Changes to an antibody Fv against a BON domain-containing protein

The target was a BON domain-containing protein from a Dehalococcoidia bacterium.

Target sequence: MLEVEIRVMGHVNRDWSNMFGDLAITHKMDGSTTLSGSVRDQSELRGVLSALADLGLDLISVNTKTKSNANILHEGGD

Starting Fv, numbered sequentially along each chain: VH: EVQLLESGGGLVQPGGSLRLSCAASGFSIRRSNMGWVRQAPGKGLEWVSSIFRHTLYTYYADSVKGRFTISRDNSKNTLYLQMNSLRAEDTAVYYCAKIVLTATSAWVDYWGQGTLVTVSS VL: DIQMTQSPSSLSASVGDRVTITCRASQYIDNALNWYQQKPGKAPKLLIYSANNLQSGVPSRFSGSGSGTDFTLTISSLQPEDFATYYCQQGYSQPFTFGQGTKVEIK

In silico complex, binder last:
């Protein structure tokens, strides 16, 4: 499991989160969007990044972390 | 030229199974979002299932979830719908669909000709 | 689920008439509204995507307008080949739902 935070410029429809690995979608006041949560592996992460690229959303950042045992990673990251 | 050709429809008893195929030509299904839309006789259209190109996540309508499985064979350029535990209300023409997905919308840009599934005792 | 309601359910018009079909969403869908034409015994065919974009190969007499919840398909001068049923479909959220259809008959 990988904990991921992906930031893109632009709006992503929240109702499509299941097309992005069921990642949580948060829209920011600056016009960016954050996708956060867990993916199984690097392959799923690359699939999500490719889907975002197809939608024409410029990538701002990608941060990843191996998920801790037992506990959910705190929002606001490492 | 984009073409979608469905096959595998027919008459089946309730509780039975059927597999639909959609042979695609003029494009690669590996690089496309694909799905199935059905139309019961004399009725409107219902989005049944989708498979998304990059994440390979699948969508199913609640009415078919757990009974239907969408899949594709990229080497044969073919989309499938495995239908199990069929019910009378599954009777419809099933259309293979090539889906365009943008950040804000989704639509079907090409439809197959449809294949009829009749579930009747 | 987002419910899509079309008006009217059917209409009859003469060749050359301006025809207007409306579609209302049960909630906000921005411009994520698509229109399809279906002739008897045939698959649907895309006419308009994202409210007002004409699909390639579709005659310019077809146009779409609207945003939010209220949308309109217009045929500026009805032709005999326009006898069909027309469906709207929202592409805003899954399930991507369709309107019940509007049957257009040529007098």
């Amino acid at each position: 499991m990988l904990e991921v935070e992906i930031r893109v410029m632009g709006h992503v429809n929240r109702d499509w989160s299941n097309m992005f690995g069921d990642l949580a979608i948060t829209h920011k006041m600056d016009g960016s969007t954050t996708l956060s949560g867990s993916v199984r592996d690097q392959s799923e992460l690359r699939g999500v990044l490719s889907a975002l690229a197809d939608l024409g959303l410029d990538l701002i950042s990608v941060n990843t972390k191996t998920k801790s045992n037992a506990n959910i990673l705190h929002e606001g990251g490492d | 030229e984009v073409q979608l050709l469905e096959s595998g429809g027919g008459l089946v008893q309730p509780g039975g199974s059927l597999r639909l195929s959609c042979a695609a030509s003029g494009f690669s299904i590996r690089r496309s979002n694909m799905g199935w839309v059905r139309q019961a006789p004399g009725k409107g259209l219902e989005w049944v299932s989708s498979i998304f190109r990059h994440t390979l996540y699948t969508y199913y309508a609640d009415s078919v979830k757990g009974r239907f499985t969408i899949s594709r064979d990229n080497s044969k350029n073919t989309l499938y719908l495995q239908m199990n535990s069929l019910r009378a209300e599954d009777t419809a023409v099933y259309y293979c669909a090539k889906i365009v997905l943008t950040a804000t919308s989704a639509w079907v840009d090409y439809w197959g000709q449809g294949t009829l599934v009749t579930v009747s005792s | 689920d987002i419910q899509m309601t079309q008006s009217p359910s059917s209409l009859s018009a003469s060749v050359g008439d301006r025809v207007t079909i409306t579609c209302r969403a049960s909630q906000y869908i921005d411009n994520a509204l698509n229109w399809y034409q279906q002739k008897p015994g045939k698959a649907p065919k895309l006419l308009i995507y994202s409210a007002n974009n004409l699909q390639s190969g579709v005659p310019s007499r077809f146009s779409g307008s609207g945003s939010g919840t209220d949308f309109t398909l217009t045929i500026s001068s009805l032709q005999p080949e326009d006898f069909a049923t027309y469906y709207c479909q929202q592409g805003y959220s899954q399930p991507f739902t369709f309107g019940q259809g509007t049957k257009v008959e040529i007098k």

All structures and binding outcomes here were computed, and none was measured experimentally.

The first step was light Y92K/F96I in CDR-L3. The backbone of Tyr92 had hydrogen-bonded to target Asn13 and Trp16, and Phe96 had rested against Trp16. With these changes, the target was predicted to be held more weakly. The variant had no reliable placement, so its contacts were unknown; losing the ring beside Trp16 may have contributed.

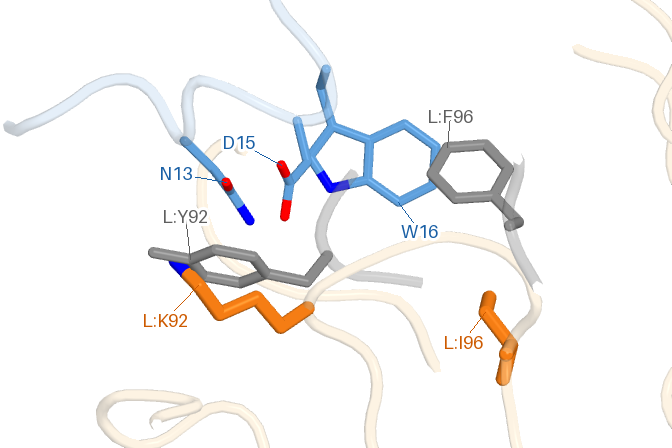
Light Y92K/F96I near target Asn13, Asp15 and Trp16, with old side chains gray, new ones orange and target residues blue. The close-ups each come from a single predicted structure, whose polar contacts are dashed; some don't hold up in repeat predictions, and the text doesn't count them.

Heavy Y57W/A106G came next. Tyr57, in CDR-H2, had lain against target Asn18, Gly21 and Glu44, hydrogen-bonding to the last, while Ala106, in CDR-H3, had grazed Trp16. The incumbent, still the starting design, was predicted to remain the better binder. No dependable pose emerged. Tryptophan lacks tyrosine's hydroxyl and glycine may loosen a loop, but their effects could not be separated.

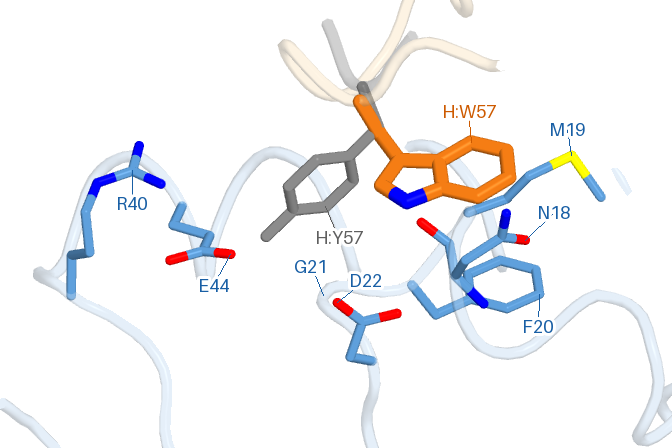
Heavy Y57W, laid onto the earlier pose, near target Asn18, Met19, Gly21 and Glu44.

Light G91W/Y92D replaced a glycine that skimmed target Trp16 and the tyrosine whose backbone bonded to Asn13 and Trp16. In predicted binding, this was a large setback, and the pose was uncertain. Tryptophan may have crowded the loop, or aspartate may have been repelled by target Asp15.

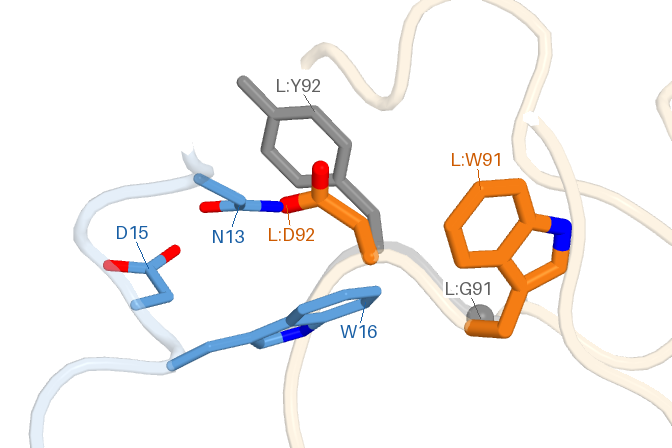
Light G91W/Y92D, laid onto the earlier pose, near target Asn13, Asp15 and Trp16.

Heavy A103L/T104Y altered CDR-H3, where Ala103 had lightly touched target His11, Asn13, Trp16 and Leu55, and Thr104 had brushed Trp16. The modelled hold on the target weakened. The variant could not be placed with confidence, perhaps because two larger side chains exceeded the available room.

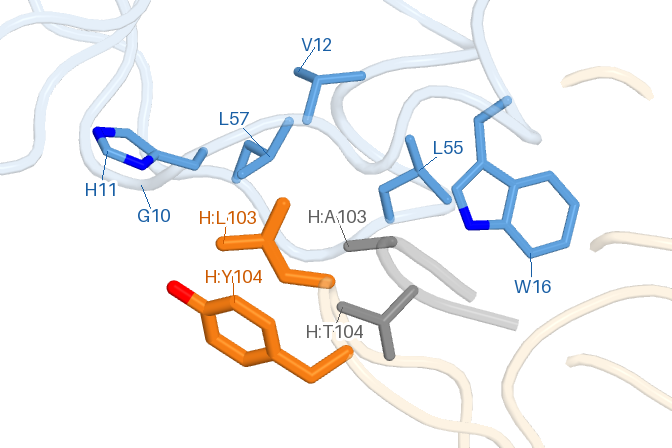
Heavy A103L/T104Y near target His11, Trp16, Leu55 and Leu57.

Heavy A103P with light Y92Q revisited the loosely touching alanine and the tyrosine bonded through its backbone to target Asn13 and Trp16. The variant was predicted to outperform the incumbent and replaced it. Pro103 made a backbone-to-backbone hydrogen bond with target Asn13 and lay against Leu55, which heavy Leu101 now reached too. Gln92 kept both backbone bonds and added side-chain bonds to target Asn13 and Asp15. Proline probably steadied the loop while the amide suited its polar neighbours, though neither change was tested alone.

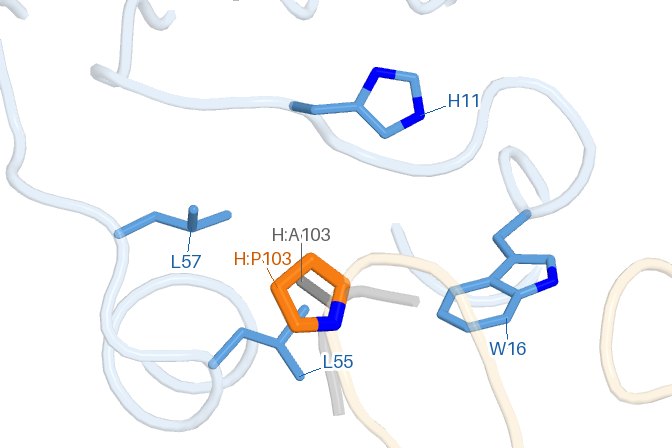
Heavy A103P near target His11, Trp16, Leu55 and Leu57.

Heavy S105D with light A32Q changed a CDR-H3 serine that grazed target Trp16 and a CDR-L1 alanine with no consistent target contact. For computed binding, the pair was a long way behind the incumbent. No trustworthy pose resulted; a charge beside the tryptophan ring was one possible cost.

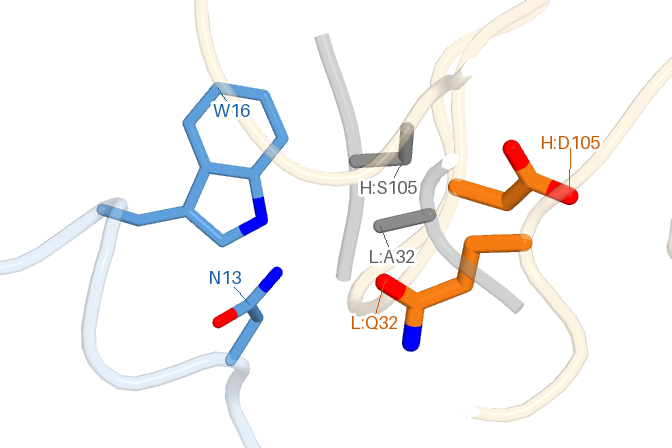
Heavy S105D and light A32Q near target Asn13 and Trp16.

In heavy R53K/L101F, the outgoing CDR-H2 arginine had formed a salt bridge with target Asp54, and the CDR-H3 leucine had contacted Trp16, Met19 and Leu55. The target was expected to be bound less tightly. Lys53 only skimmed target Ala53 and Asp54, and Phe101 kept Trp16 alone. The Fv settled differently: heavy Phe52 and His54 gained contacts, but His54 left target Ala51 and heavy Thr55 lost Met19 and Val48. Keeping charge and hydrophobicity was apparently not enough without the original shapes.

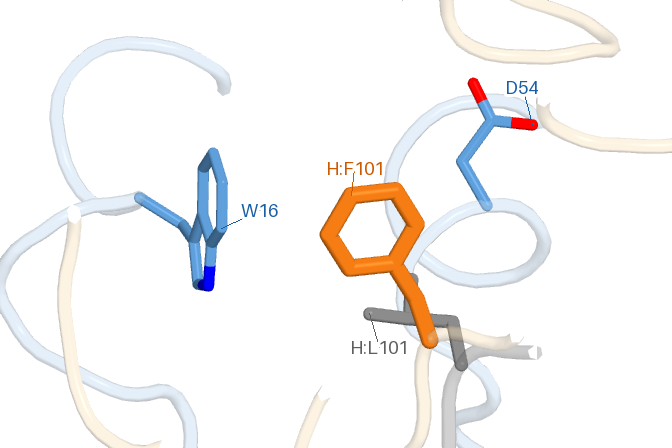
Heavy L101F near target Trp16 and Asp54, with the old binder laid onto the new pose.

Heavy R53N with light F96V replaced the arginine paired with target Asp54 and a phenylalanine that now sat against Met19. The incumbent was predicted to be much the better binder. The pose was unresolved, but asparagine cannot form a salt bridge and valine offers less nonpolar surface, so both plausibly hurt.

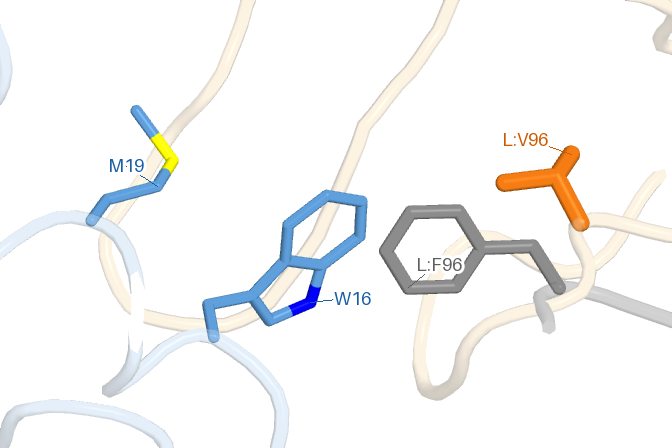
Light F96V near target Trp16 and Met19.

Heavy S105W with light Q92W exchanged the serine at the edge of target Trp16 and the glutamine bonded to Asn13, Asp15 and Trp16. Predicted binding took a large step backward, with no credible pose. The glutamine's amide was gone, and two bulky rings may have crowded the same target loop.

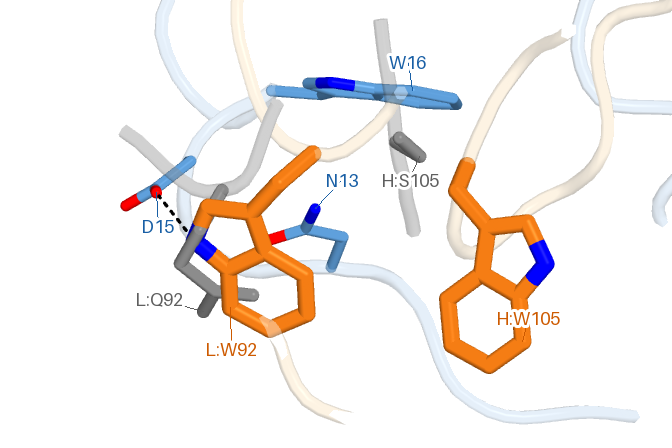
Heavy S105W and light Q92W near target Asn13, Asp15 and Trp16.

Heavy T104M/A106G changed a threonine whose backbone now bonded to target Asn13 and the alanine that brushed Trp16. The target was predicted to be held far more weakly, and the Fv's placement was unclear. Removing a branched residue and adding glycine may have made CDR-H3 too flexible. A106G had now featured in two setbacks, though never alone.

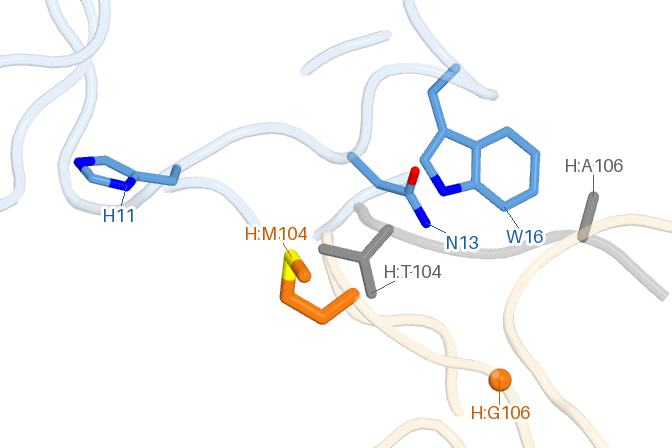
Heavy T104M/A106G near target His11, Asn13 and Trp16.

Heavy Y57F/L101I involved a tyrosine now lying against target Asn18 and Met19, and the leucine spanning Trp16, Met19 and Leu55. The incumbent stayed ahead in computed binding. Phe57 only grazed its two partners and Ile101 retained just Leu55. The Fv moved again, gaining contacts at target Ala53 and Asp54 while losing those of heavy Thr55 with Met19 and Val48, and of heavy His54 with Ala51. Both displaced variants had replaced Leu101, suggesting that its shape helped seat the Fv.

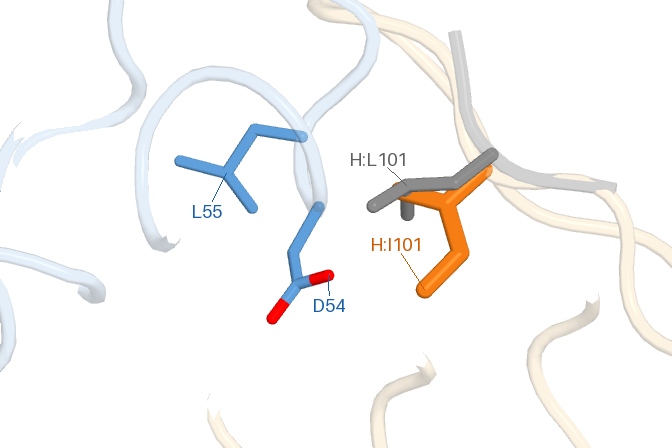
Heavy L101I near target Asp54 and Leu55, with the old binder laid onto the new pose.

Light Q92Y/Q94D restored the original tyrosine in place of the glutamine bonded to target Asn13, Asp15 and Trp16, and replaced another glutamine lying against Met19. In modelled binding, this was a major loss. No pose was convincing. Giving up the amide bonds and putting a charge near methionine could each have mattered.

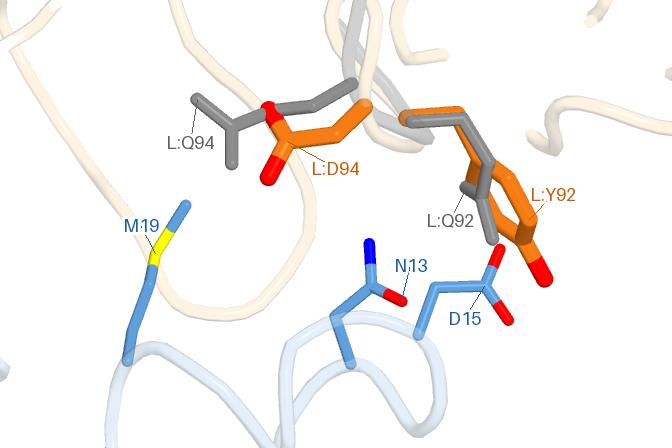
Light Q92Y/Q94D, laid onto the earlier pose, near target Asn13, Asp15 and Met19.

Heavy I99V with light G91T changed a CDR-H3 isoleucine without lasting target contact and the glycine that skimmed target Asn13 and Trp16. The target was predicted to be held far more tightly, and this became the incumbent. Val99 still made no steady contact, while the backbone of Thr91 hydrogen-bonded to target Trp16. Heavy Pro103 gained target Leu57, and heavy Leu101 lost Met19. These modest differences did not explain so large a gain; better-supported loops were one possibility.

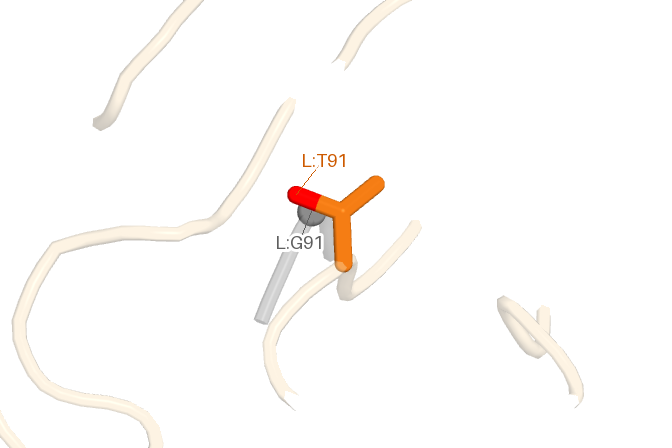
Light G91T, with no target residue close enough to be drawn.

Heavy N33Y/F52W replaced a CDR-H1 asparagine that had no regular target partner and a CDR-H2 phenylalanine resting on target Met19. The incumbent was outperformed in the prediction, and both changes were carried forward. Tyr33 met target Met19, and Trp52 covered Met19, Phe20 and Ala51. Heavy Arg31 gained a salt bridge to target Asp54 and heavy Arg53 bonded to Ser50, while heavy His54 lost Ser50, Ala51 and Asp54. The larger rings probably buried more of this nonpolar patch.

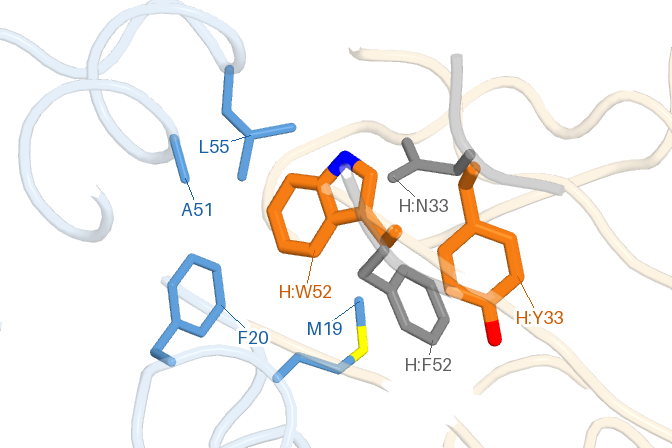
Heavy N33Y/F52W near target Met19, Phe20, Ala51 and Leu55.

Heavy L101R with light Q94I changed the leucine, by now against target Trp16 and Met19, and the glutamine beside Met19. As a predicted binder, the variant fell far short of the incumbent. It lacked a reliable pose, possibly because arginine brought a charge into a hydrophobic site.

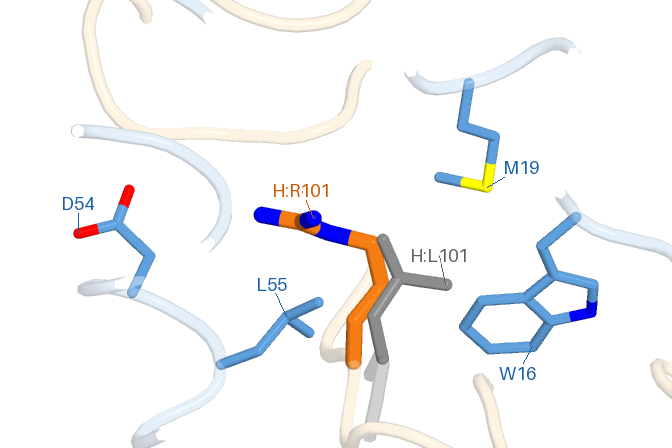
Heavy L101R near target Trp16, Met19, Asp54 and Leu55.

Heavy P103V/T104N replaced two residues whose backbones bonded to target Asn13; the proline had also contacted Leu55 and Leu57, and the threonine His11. The computed grip on the target was much weaker. Both backbone bonds survived, as did the Leu57 contact, but Val103 lost Leu55 and Asn104 lost His11. Side-chain fit, and perhaps proline's rigidity, seemed to matter beyond the hydrogen bonds.

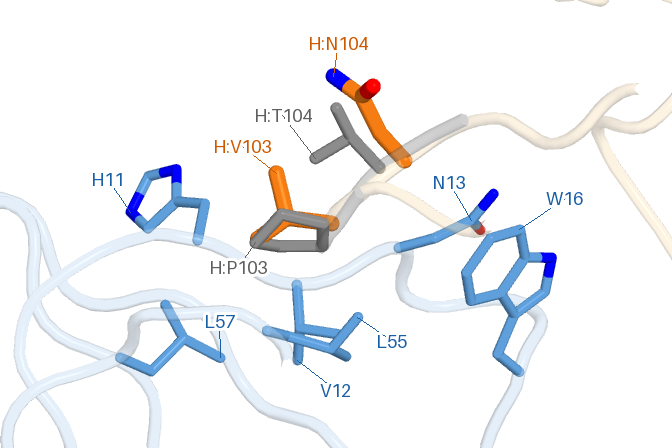
Heavy P103V/T104N near target His11, Asn13, Leu55 and Leu57.

Light T91D/Q94D changed the threonine, now only lightly touching target Asn13 and Trp16, and the glutamine against Met19. The incumbent was expected to bind better. Asp91 remained marginal, and Asp94 merely brushed target Asn18 and Met19. Heavy Ala106 gained target Trp16, but heavy Thr104 lost His11 and Asn13, and light Ser93 lost its bond to Asp15. Added negative charge may have sat poorly near that target aspartate.

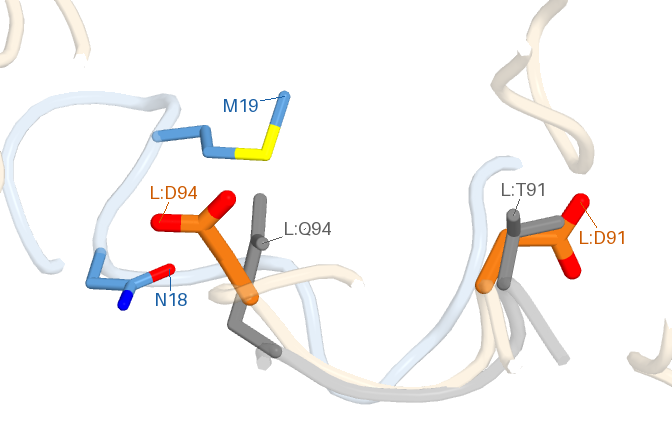
Light T91D/Q94D near target Asn18 and Met19.

Heavy Y57H/S105I exchanged the tyrosine against target Asn18 and Met19 and the serine grazing Trp16. In predicted binding, this was neither a gain nor a loss, and the incumbent stayed. His57 kept only Met19, Ile105 still just skimmed Trp16, and light Ser93 lost its bond to target Asp15. Both positions seemed to allow some variation, unless the effects cancelled.

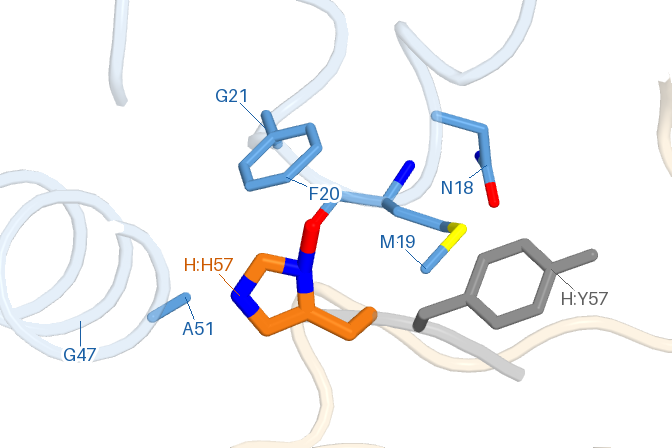
Heavy Y57H near target Asn18, Met19, Phe20 and Ala51.

The best design overall carried heavy N33Y/F52W/I99V/A103P and light G91T/Y92Q. It was predicted to bind far better than the start, with a confidently modelled interface.

Final sequence: VH: EVQLLESGGGLVQPGGSLRLSCAASGFSIRRSYMGWVRQAPGKGLEWVSSIWRHTLYTYYADSVKGRFTISRDNSKNTLYLQMNSLRAEDTAVYYCAKVVLTPTSAWVDYWGQGTLVTVSS VL: DIQMTQSPSSLSASVGDRVTITCRASQYIDNALNWYQQKPGKAPKLLIYSANNLQSGVPSRFSGSGSGTDFTLTISSLQPEDFATYYCQQTQSQPFTFGQGTKVEIK

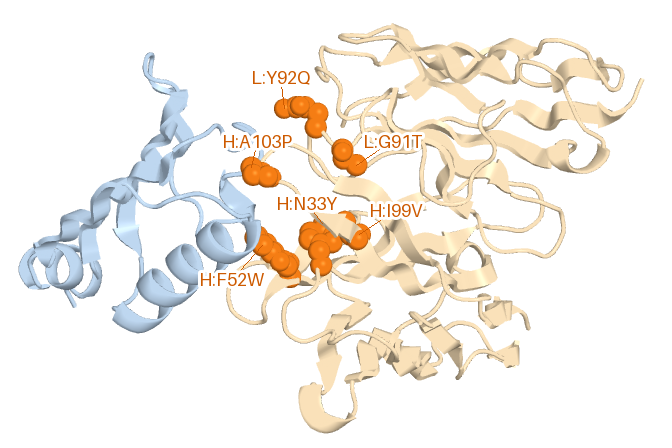
The final complex, with the target pale blue, the binder pale orange and side chains that differ from the start as orange spheres.

The predictions favored aromatic and nonpolar cover for target Trp16, Met19 and Phe20, supplied by heavy Tyr33, Trp52, Tyr57 and Leu101 and light Phe96, with light Gln94 also against Met19. Along the target helix, they favored heavy Arg31 and Arg53 at Asp54, and heavy Leu56 against Gly47 and Val48. The target loop from His11 to Trp16 was best met by backbone hydrogen bonds from heavy Pro103 and Thr104, with the proline also reaching Leu55 and Leu57, and by neutral polar side chains at light 92 and 93. Heavy Val99 and light Thr91 were worth keeping together despite their limited contact.

The predictions disfavored replacing heavy Arg53, Leu101, Pro103 or Thr104, shrinking light Phe96, putting glycine at heavy 106, and adding aspartate or tryptophan to CDR-L3. Every step paired two changes, so these preferences for single positions remained inferences.